Tuning a minibinder against a DUF4825 protein

Target, a DUF4825 domain-containing protein from Bacillales (possibly a single domain of it): MKRVLFFILFLGLAGCTQLDENAETAQQHLIDLGYDVKSYEGSQPYSFTKGDLGNMPHNFIWAVQSTSPEPYFGEEITQQIFLVEDHPLNEIYSDQEGFGDKVEVRVFMLNDQIIGGTSSPTGEGISGSASSIDGRSPEDVQGENLNELLREWEEGR

Starting binder, 63 residues: MKMKKNGRSATIKIDDPDLKEPLFAYLTRSGDLYIYDSDGSLIEDSDEAEKYKDEIKKLLKKQ

Structure prediction before any mutation:
């Protein structure tokens, strides 16, 4: 029994897994959307203030979300980062020279819940803006309201 | 590259030897151009933005 406990404790110290419960939740979300998850790239903290929304890149990140950024000011969001295929951006960038065949998806989580995220193409020399998890641009999400939204956020800095 | 061909919005870094700092442009699908400084602030001076607009649009169309 003590040898089993020591072995379990030792495994616990050496077993910092790449895929904890929140990463598993984020991965399953992408699988449910129909994406072919190829790798988990880890997590990164992300936080922003009301003033940050007046500036790139935060304005474009939040322009593609379905929810208002206001509840999240100052909160510590965890970005769960994956490389996927069979994503809408794979089709959009299929003819783009330098496209790396994979799409980076960042699933934003707060308090163990998915609150949004971004996607972008990978590859050397690829230029692109943040899209929603499902590959929609700021114009796709906001339509004709994009300019007004960006201006409102700039004025609130 | 070929962003005009797929109708996609694009962000491009403007790195010009005559600039103190690089600039960033966001070109919408409809062709509106937003220019940001290195701190991420929108450049509202229309004379400065206009200086680069035509050149940036040509560069993005050829990509």
């Amino acid at each position: 029994m003590k040898r089993v406990l020591f072995f379990i404790l030792f495994l616990g110290l050496a077993g910092c897994t790449q895929l904890d419960e929140n990463a598993e939740t984020a991965q399953q979300h992408l699988i449910d959307l129909g994406y072919d998850v190829k790798s988990y790239e880890g997590s990164q903290p992300y936080s922003f203030t009301k003033g940050d929304l007046g500036n790139m890149p935060h304005n474009f990140i939040w322009a593609v979300q379905s929810t208002s950024p206001e509840p999240y000011f100052g909160e510590e969001i965890t970005q769960q980062i994956f490389l996927v295929e069979d994503h809408p951006l794979n089709e959009i960038y299929s003819d783009q020279e330098g496209f790396g065949d994979k799409v980076e998806v960042r699933v934003f989580m707060l308090n163990d819940q998915i609150i949004g995220g971004t996607s972008s193409p990978t590859g050397e020399g690829i230029s692109g803006s943040a899209s929603s998890i499902d590959g929609r641009s700021p114009e796709d999400v906001q339509g004709e309201n994009l300019n007004e939204l960006l201006r409102e956020w700039e004025e609130g800095r | 590259m070929k962003m005009k061909k797929n109708g996609r919005s694009a962000t491009i870094k403007i790195d010009d030897p005559d600039l103190k700092e690089p600039l960033f442009a966001y070109l919408t699908r409809s062709g509106d151009l937003y220019i940001y400084d290195s701190d991420g602030s929108l450049i509202e001076d229309s004379d400065e933005a206009e200086k680069y607009k035509d050149e940036i649009k040509k560069l993005l169309k050829k990509q």

The binder meets the target with its strands and loops. Its aromatic residues lie against target M56, F60, P138 and L150, its arginines R8 and R29 pair with target D140, and its first strand runs past target I92, Q96 and S127. Every structure and binding effect here is computed rather than measured.

Each candidate adds mutations to the baseline, the best binder so far, and is compared with it. Mutations always refer to the binder.

1. True or false: K2N+Y34S would boost the binder's predicted affinity for the target. False; it goes down. The candidate has no reliable pose, so only the old contacts can guide us. Binder K2 hydrogen-bonds through its backbone to target Q96, which asparagine could also do. On strand 4, binder Y34 hydrogen-bonds to target N147 and rests against L150, and serine is probably too short to replace it.

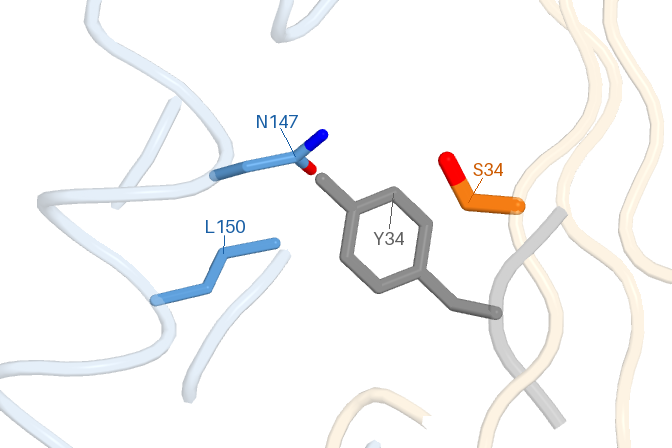
Y34S near target N147 and L150, with the old side chain gray, the new one orange and target residues blue. Each close-up shows one of several predicted models, with close polar atoms joined by dashes; a bond that most other predictions lack is treated as absent in the text.

2. Does the K2E+L42F variant enhance predicted binding? No, it reduces it, and the binder's placement becomes uncertain. K2E reverses a charge near target Q96. L42F puts a bulky ring where a loop leucine lay against target E154, offering that acid no complementary charge. Either could be responsible.

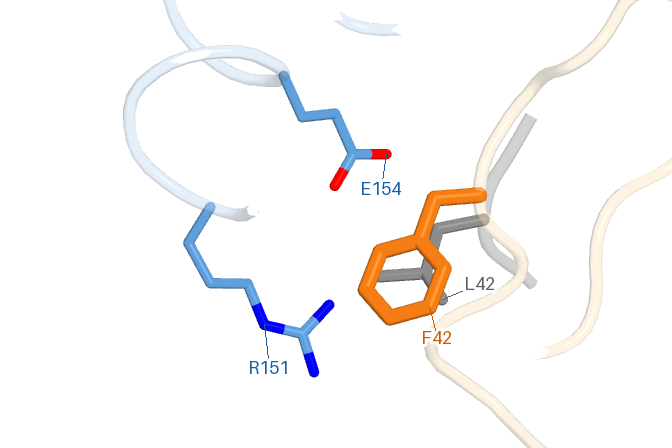
L42F beside target R151 and E154.

3. Could Y26H+Y36D cost the binder some of its grip? Yes, the modelled grip loosens, with no dependable pose. On strand 3, binder Y26 lies against target F60, S129 and P138 and hydrogen-bonds to E139. On strand 4, binder Y36 covers target M56 and F60. A smaller polar ring and a charged aspartate seem poor substitutes on this greasy patch.

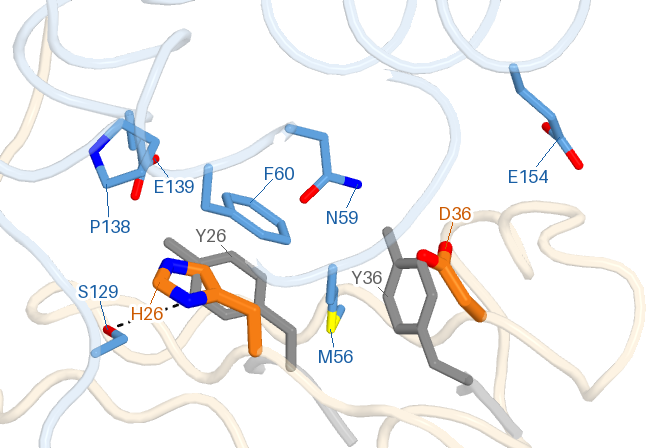
Y26H and Y36D with target M56, F60, P138 and E139.

4. Would the L27F+S41Q variant hurt the binder's grip? Yes, it is predicted to weaken binding, and no pose is convincing. Binder L27 only grazes target E139, while the loop residue S41 hydrogen-bonds to target N55 and R157. Glutamine's longer reach may spoil that geometry, or phenylalanine may disturb the binder's own fold.

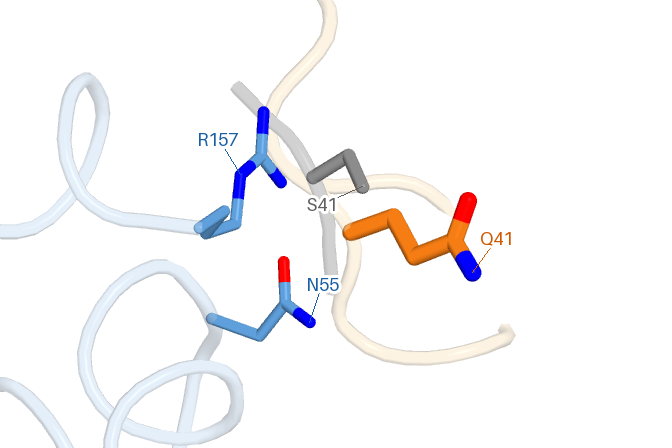
S41Q beside target N55 and R157.

5. True or false: K5L+R29L+Y36V+L42F would boost affinity. False; computed affinity falls and the pose is unresolved. Binder K5 hardly reaches the target, but leucine cannot keep the salt bridge from binder R29 to target D140. Valine offers far less cover for target M56 and F60 than tyrosine, and phenylalanine again replaces the leucine by target E154. The blame cannot be divided.

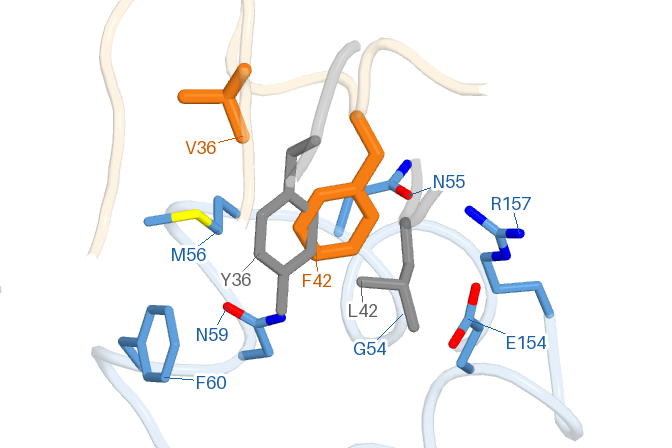
Y36V and L42F with target M56, F60 and E154.

6. Does the K2R+Y36H variant enhance binding? No, the prediction is reduced binding, without a trustworthy pose. K2R keeps the positive charge and looks mild. Suspicion therefore falls on Y36H, which offers target M56 and F60 a smaller, more polar ring.

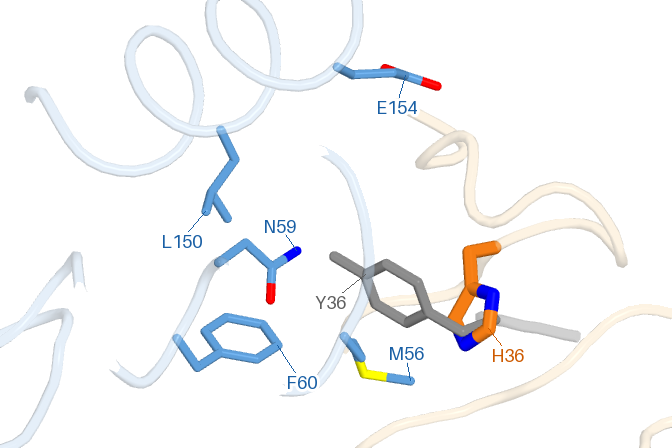
Y36H near target M56, N59 and F60.

7. Could R8N+Y26H+Y34L+L42I cost the binder some grip? Yes, the predicted grip loosens, and the binder finds no clear position. Its loop residue R8 leans on target I92, hydrogen-bonds to S131 and the G135 backbone, and pairs with D140. Asparagine has neither that reach nor that charge. Two interface tyrosines also go, and the leucine by target E154 changes shape, so there are several plausible causes.

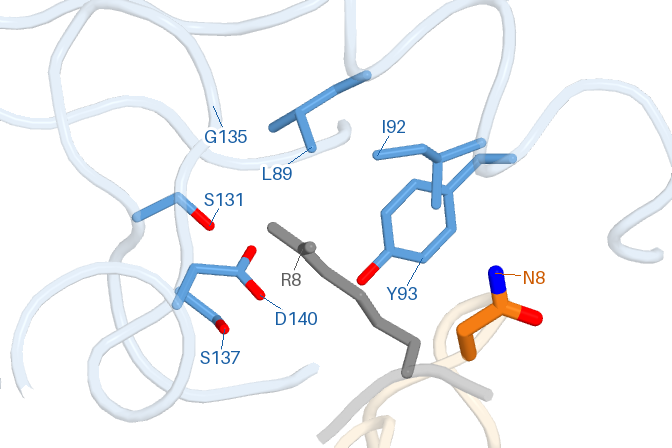
R8N with target I92, S131, G135 and D140.

8. Would the T28F+L42R variant hurt the binder's grip? No, it is predicted to improve it greatly. On strand 3, threonine reached only target E139, whereas phenylalanine also meets L146 and N147. Binder R42 keeps the contact with target E154 and adds a salt bridge to it, though it also lies against the like-charged target R151. Binder Y26 gains target L146 and loses S129, and binder R8 loses its bond to target S131. Better hydrophobic filling and a matched charge could both contribute. This candidate becomes the baseline.

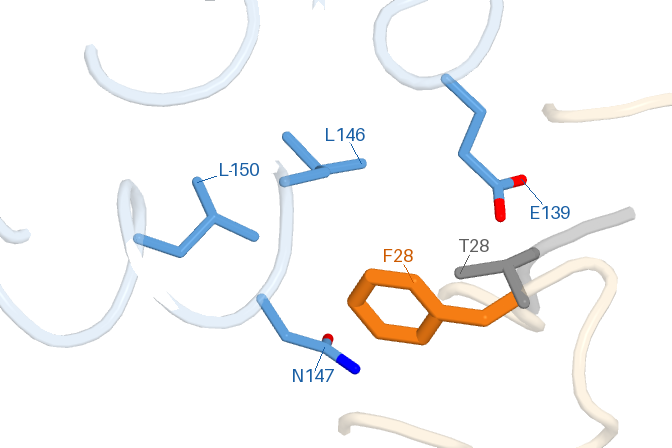
T28F with target E139, L146, N147 and L150.

9. True or false: D37N+G40A would boost affinity. False; predicted affinity drops sharply, leaving no credible pose. Binder D37 only brushes target M56, but binder G40 makes a backbone-to-backbone hydrogen bond with it. Glycine can adopt shapes that strain other residues, and aspartate often steadies a turn, so either mutation may distort this loop.

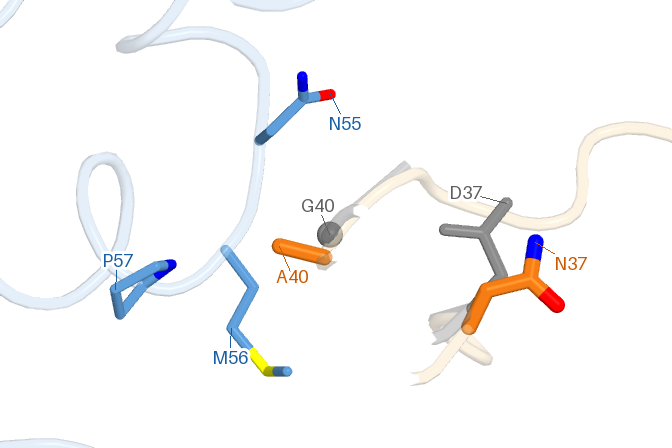
G40A and D37N near target N55, M56 and P57.

10. Does the F28M+Y36L variant enhance binding? No, it greatly reduces computed binding, and the pose is in doubt. The binder gives up one ring against target E139, L146 and N147 and another against M56 and F60. Both replacements are hydrophobic, which suggests that at least one position also needs a ring's broad, rigid shape.

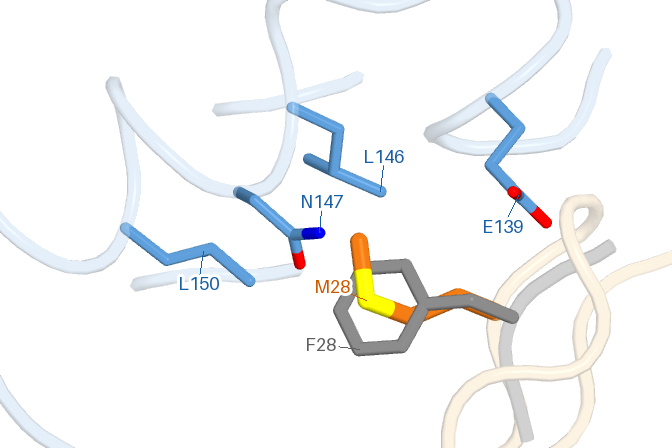
F28M near target E139, L146 and N147, with the variant laid onto the earlier design's pose.

11. Could G7A+F28P cost the binder some grip? Yes, the modelled grip loosens. The new loop alanine gains a contact with target Y93, but proline loses target L146 and N147 and scarcely reaches E139. Proline also lacks the backbone NH that strands use for pairing. Binder R29 trades a hydrogen bond to target S137 for a salt bridge to E139. The lost ring probably outweighs the gains.

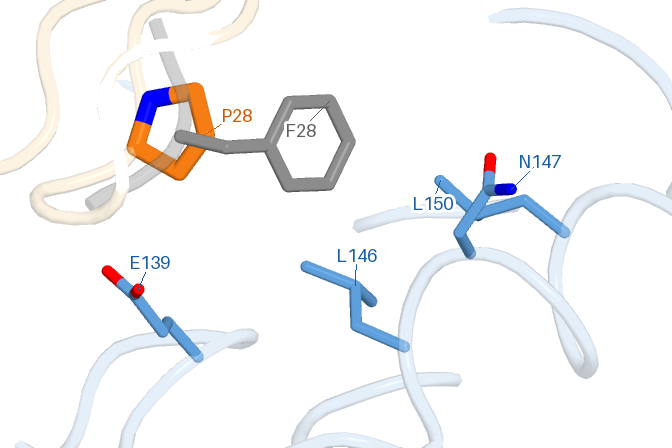
F28P with target E139, L146 and N147.

12. Would the K4L+T11S+F28A+R42L variant hurt the binder's grip? Yes, it is predicted to weaken binding greatly. On strand 1, lysine lay against target G125, and leucine here only skims Q96, I126 and S127. On strand 2, serine swaps threonine's contact with target S129 for a backbone bond to S127. Alanine loses target L146 and N147, and R42L removes the salt bridge to target E154. Undoing both gains of candidate 8 is the likeliest explanation.

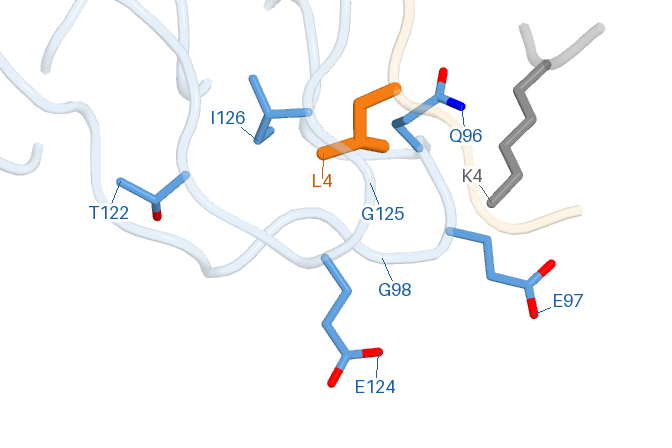
K4L near target Q96, G125 and I126, with the old binder laid onto the new pose.

13. True or false: N6I+S9P+L27R+Y36W would boost affinity. False; computed affinity goes down. The pose shifts, and binder I6 settles against target S127 with a backbone hydrogen bond. Proline loses serine's faint contacts, and binder R27 stays marginal. Tryptophan keeps target M56 but loses F60, while binder F24 loses target M56 and binder Y26 loses target L146. The larger ring or the proline in strand 2 may be unsettling the hydrophobic contacts.

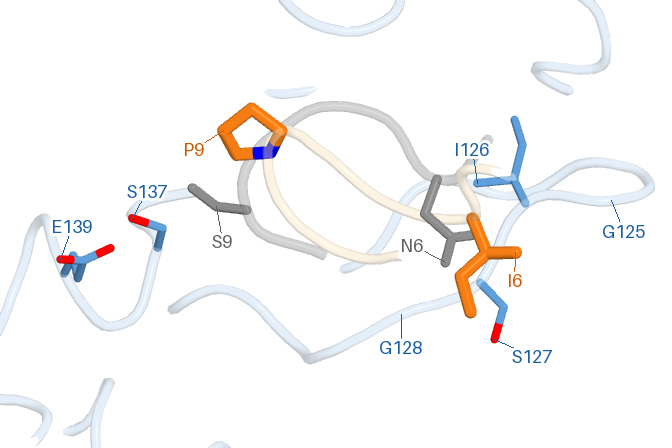
N6I and S9P near target S127, S137 and E139.

14. Does the K4L+N6H+T11F+Y34F variant enhance binding? Yes, predicted binding is greatly enhanced. In a shifted pose, binder L4 nestles among target Y93, Q96, P121, I126 and S127. Binder H6, a marginal asparagine before, bonds to the target G135 backbone and touches S137, and binder K5 gains a backbone bond to target Y93. Where threonine met only target S129, F11 also spans M56, S127 and G128. Binder F34 gives up the hydrogen bond to target N147 but lies against N147, L150 and R151. K4L also appeared in candidate 12, so its snug fit seems to depend on the accompanying mutations. All four enter the baseline.

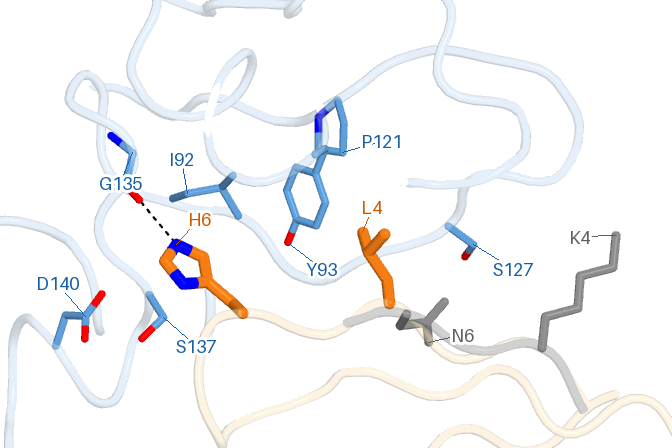
K4L and N6H with target Y93, P121, S127, G135 and S137, the old binder laid onto the new pose.

15. Could F24K+E44K cost the binder some grip? Yes, the predicted grip loosens greatly. On strand 3, lysine still touches target M56, but it brings a charge to a hydrophobic spot. In the loop, E44K exchanges a salt bridge with target R151 for one with E154, which binder R42 already serves. Binder L4 also loses target Y93, Q96 and P121, so the harm may spread well beyond the mutations.

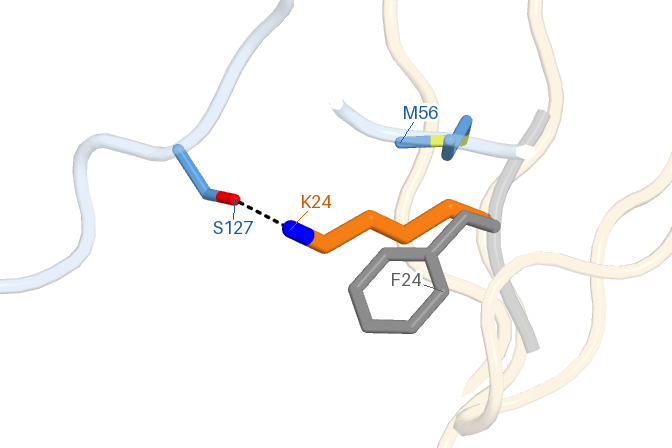
F24K near target M56 and S127.

16. Would the L4V+K13Y+L27Y+F34Y variant hurt the binder's grip? Yes, it is expected to weaken binding. The shorter valine keeps target Y93 and P121 and gains S129, but loses Q96, I126 and S127. The tyrosines at binder positions 13 and 27 contribute little or no contact. Binder Y34 hydrogen-bonds to target R151, which apparently does not make up for the looser fit around position 4.

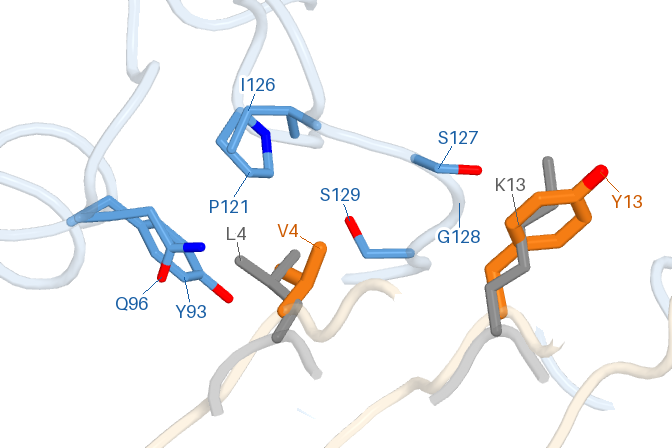
L4V and K13Y near target Y93, Q96, P121 and S127.

17. True or false: M3I+K57I would boost affinity. False; predicted affinity falls steeply. Binder M3 only grazes target Q96, binder K57 sits on the helix, and neither isoleucine makes a steady contact. Binder L4 loses target P121 and S127, and binder F11 loses target S127. The effect appears indirect, and the mutated residues' contacts do not explain it.

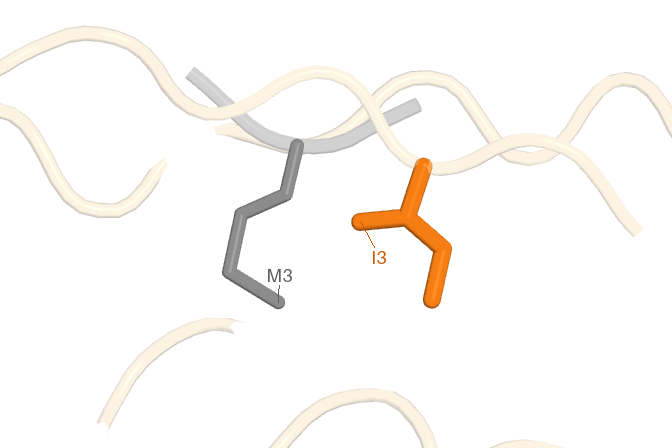
M3I, with no target residue close enough to be drawn.

18. Does the L4I+F24Y+R42I+E44Q variant enhance binding? No, it greatly reduces modelled binding. Isoleucine at binder position 4 has no steady contact, and binder K5 and H6 lose their hydrogen bonds, although binder R8 picks up target I92 and Y93. Tyrosine still meets target M56. R42I and E44Q keep touching target E154 and R151 but forfeit both salt bridges. A dislodged first strand and the lost charge pairs could each matter.

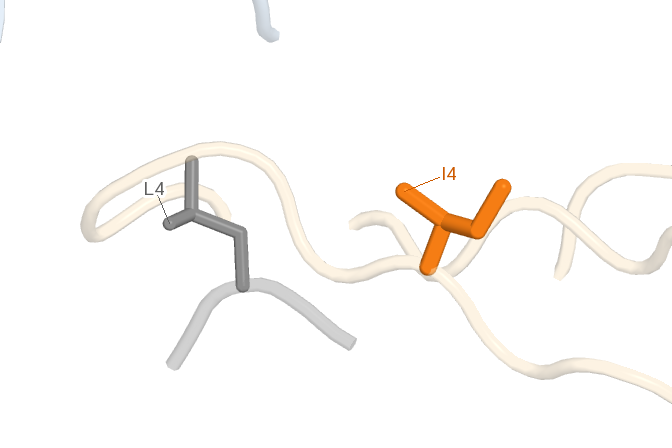
L4I, with the old binder laid onto the new pose and no target residue close enough to be drawn.

19. Could M3I+K51Y cost the binder some grip? No, the predicted grip stays about as before. Isoleucine grazes target Q96 as methionine did, and binder position 51, on the helix, has no steady contact either way. Small gains and losses elsewhere seem to cancel. Since M3I is tolerated here, the drop in candidate 17 more likely reflects K57I or that pairing. The baseline stands.

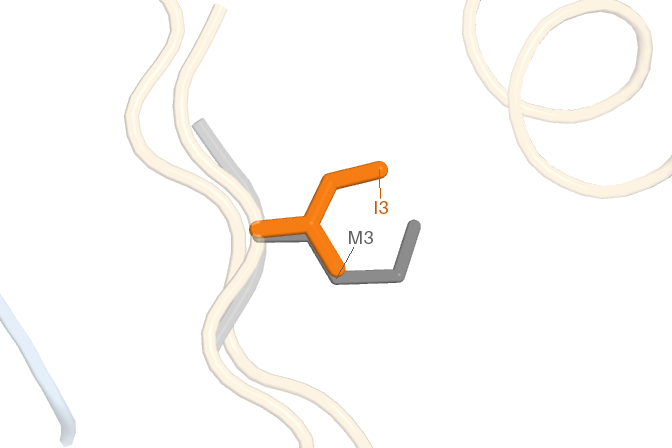
M3I, with no target residue near enough to show.

The best design is candidate 14, which carries K4L+N6H+T11F+T28F+Y34F+L42R and is predicted to bind far better than the start, with a confidently modelled interface.

Final sequence: MKMLKHGRSAFIKIDDPDLKEPLFAYLFRSGDLFIYDSDGSRIEDSDEAEKYKDEIKKLLKKQ

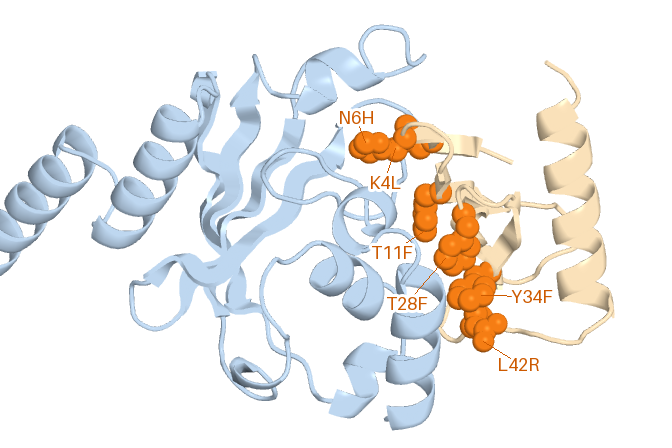
The final complex, with the target pale blue, the binder pale orange and side chains that differ from the start as orange spheres.

What does this target want? No mutation was tested alone, so the lessons are inferences. The predictions favor a broad aromatic face: binder F11, F24, Y26 and Y36 around target M56 and F60, continuing through F28 and F34 to target L146, N147 and L150. On the first strand, they favor leucine at binder position 4, beside target Y93, P121 and I126, together with histidine at 6, bonded to the target G135 backbone.

Around that face, the predictions favor matched charges: binder R29 with target D140, binder R42 with target E154, and binder E44 with target R151. They also favor keeping binder G40, whose backbone bonds to target M56.

They disfavor candidates that shrink the rings at binder positions 26, 28, 34 and 36, put charges against the hydrophobic patch, remove the salt bridges or introduce proline into a strand. Even similar side chains call for caution, since valine or isoleucine at binder position 4 and tryptophan at 36 appeared only in candidates with weaker predicted binding.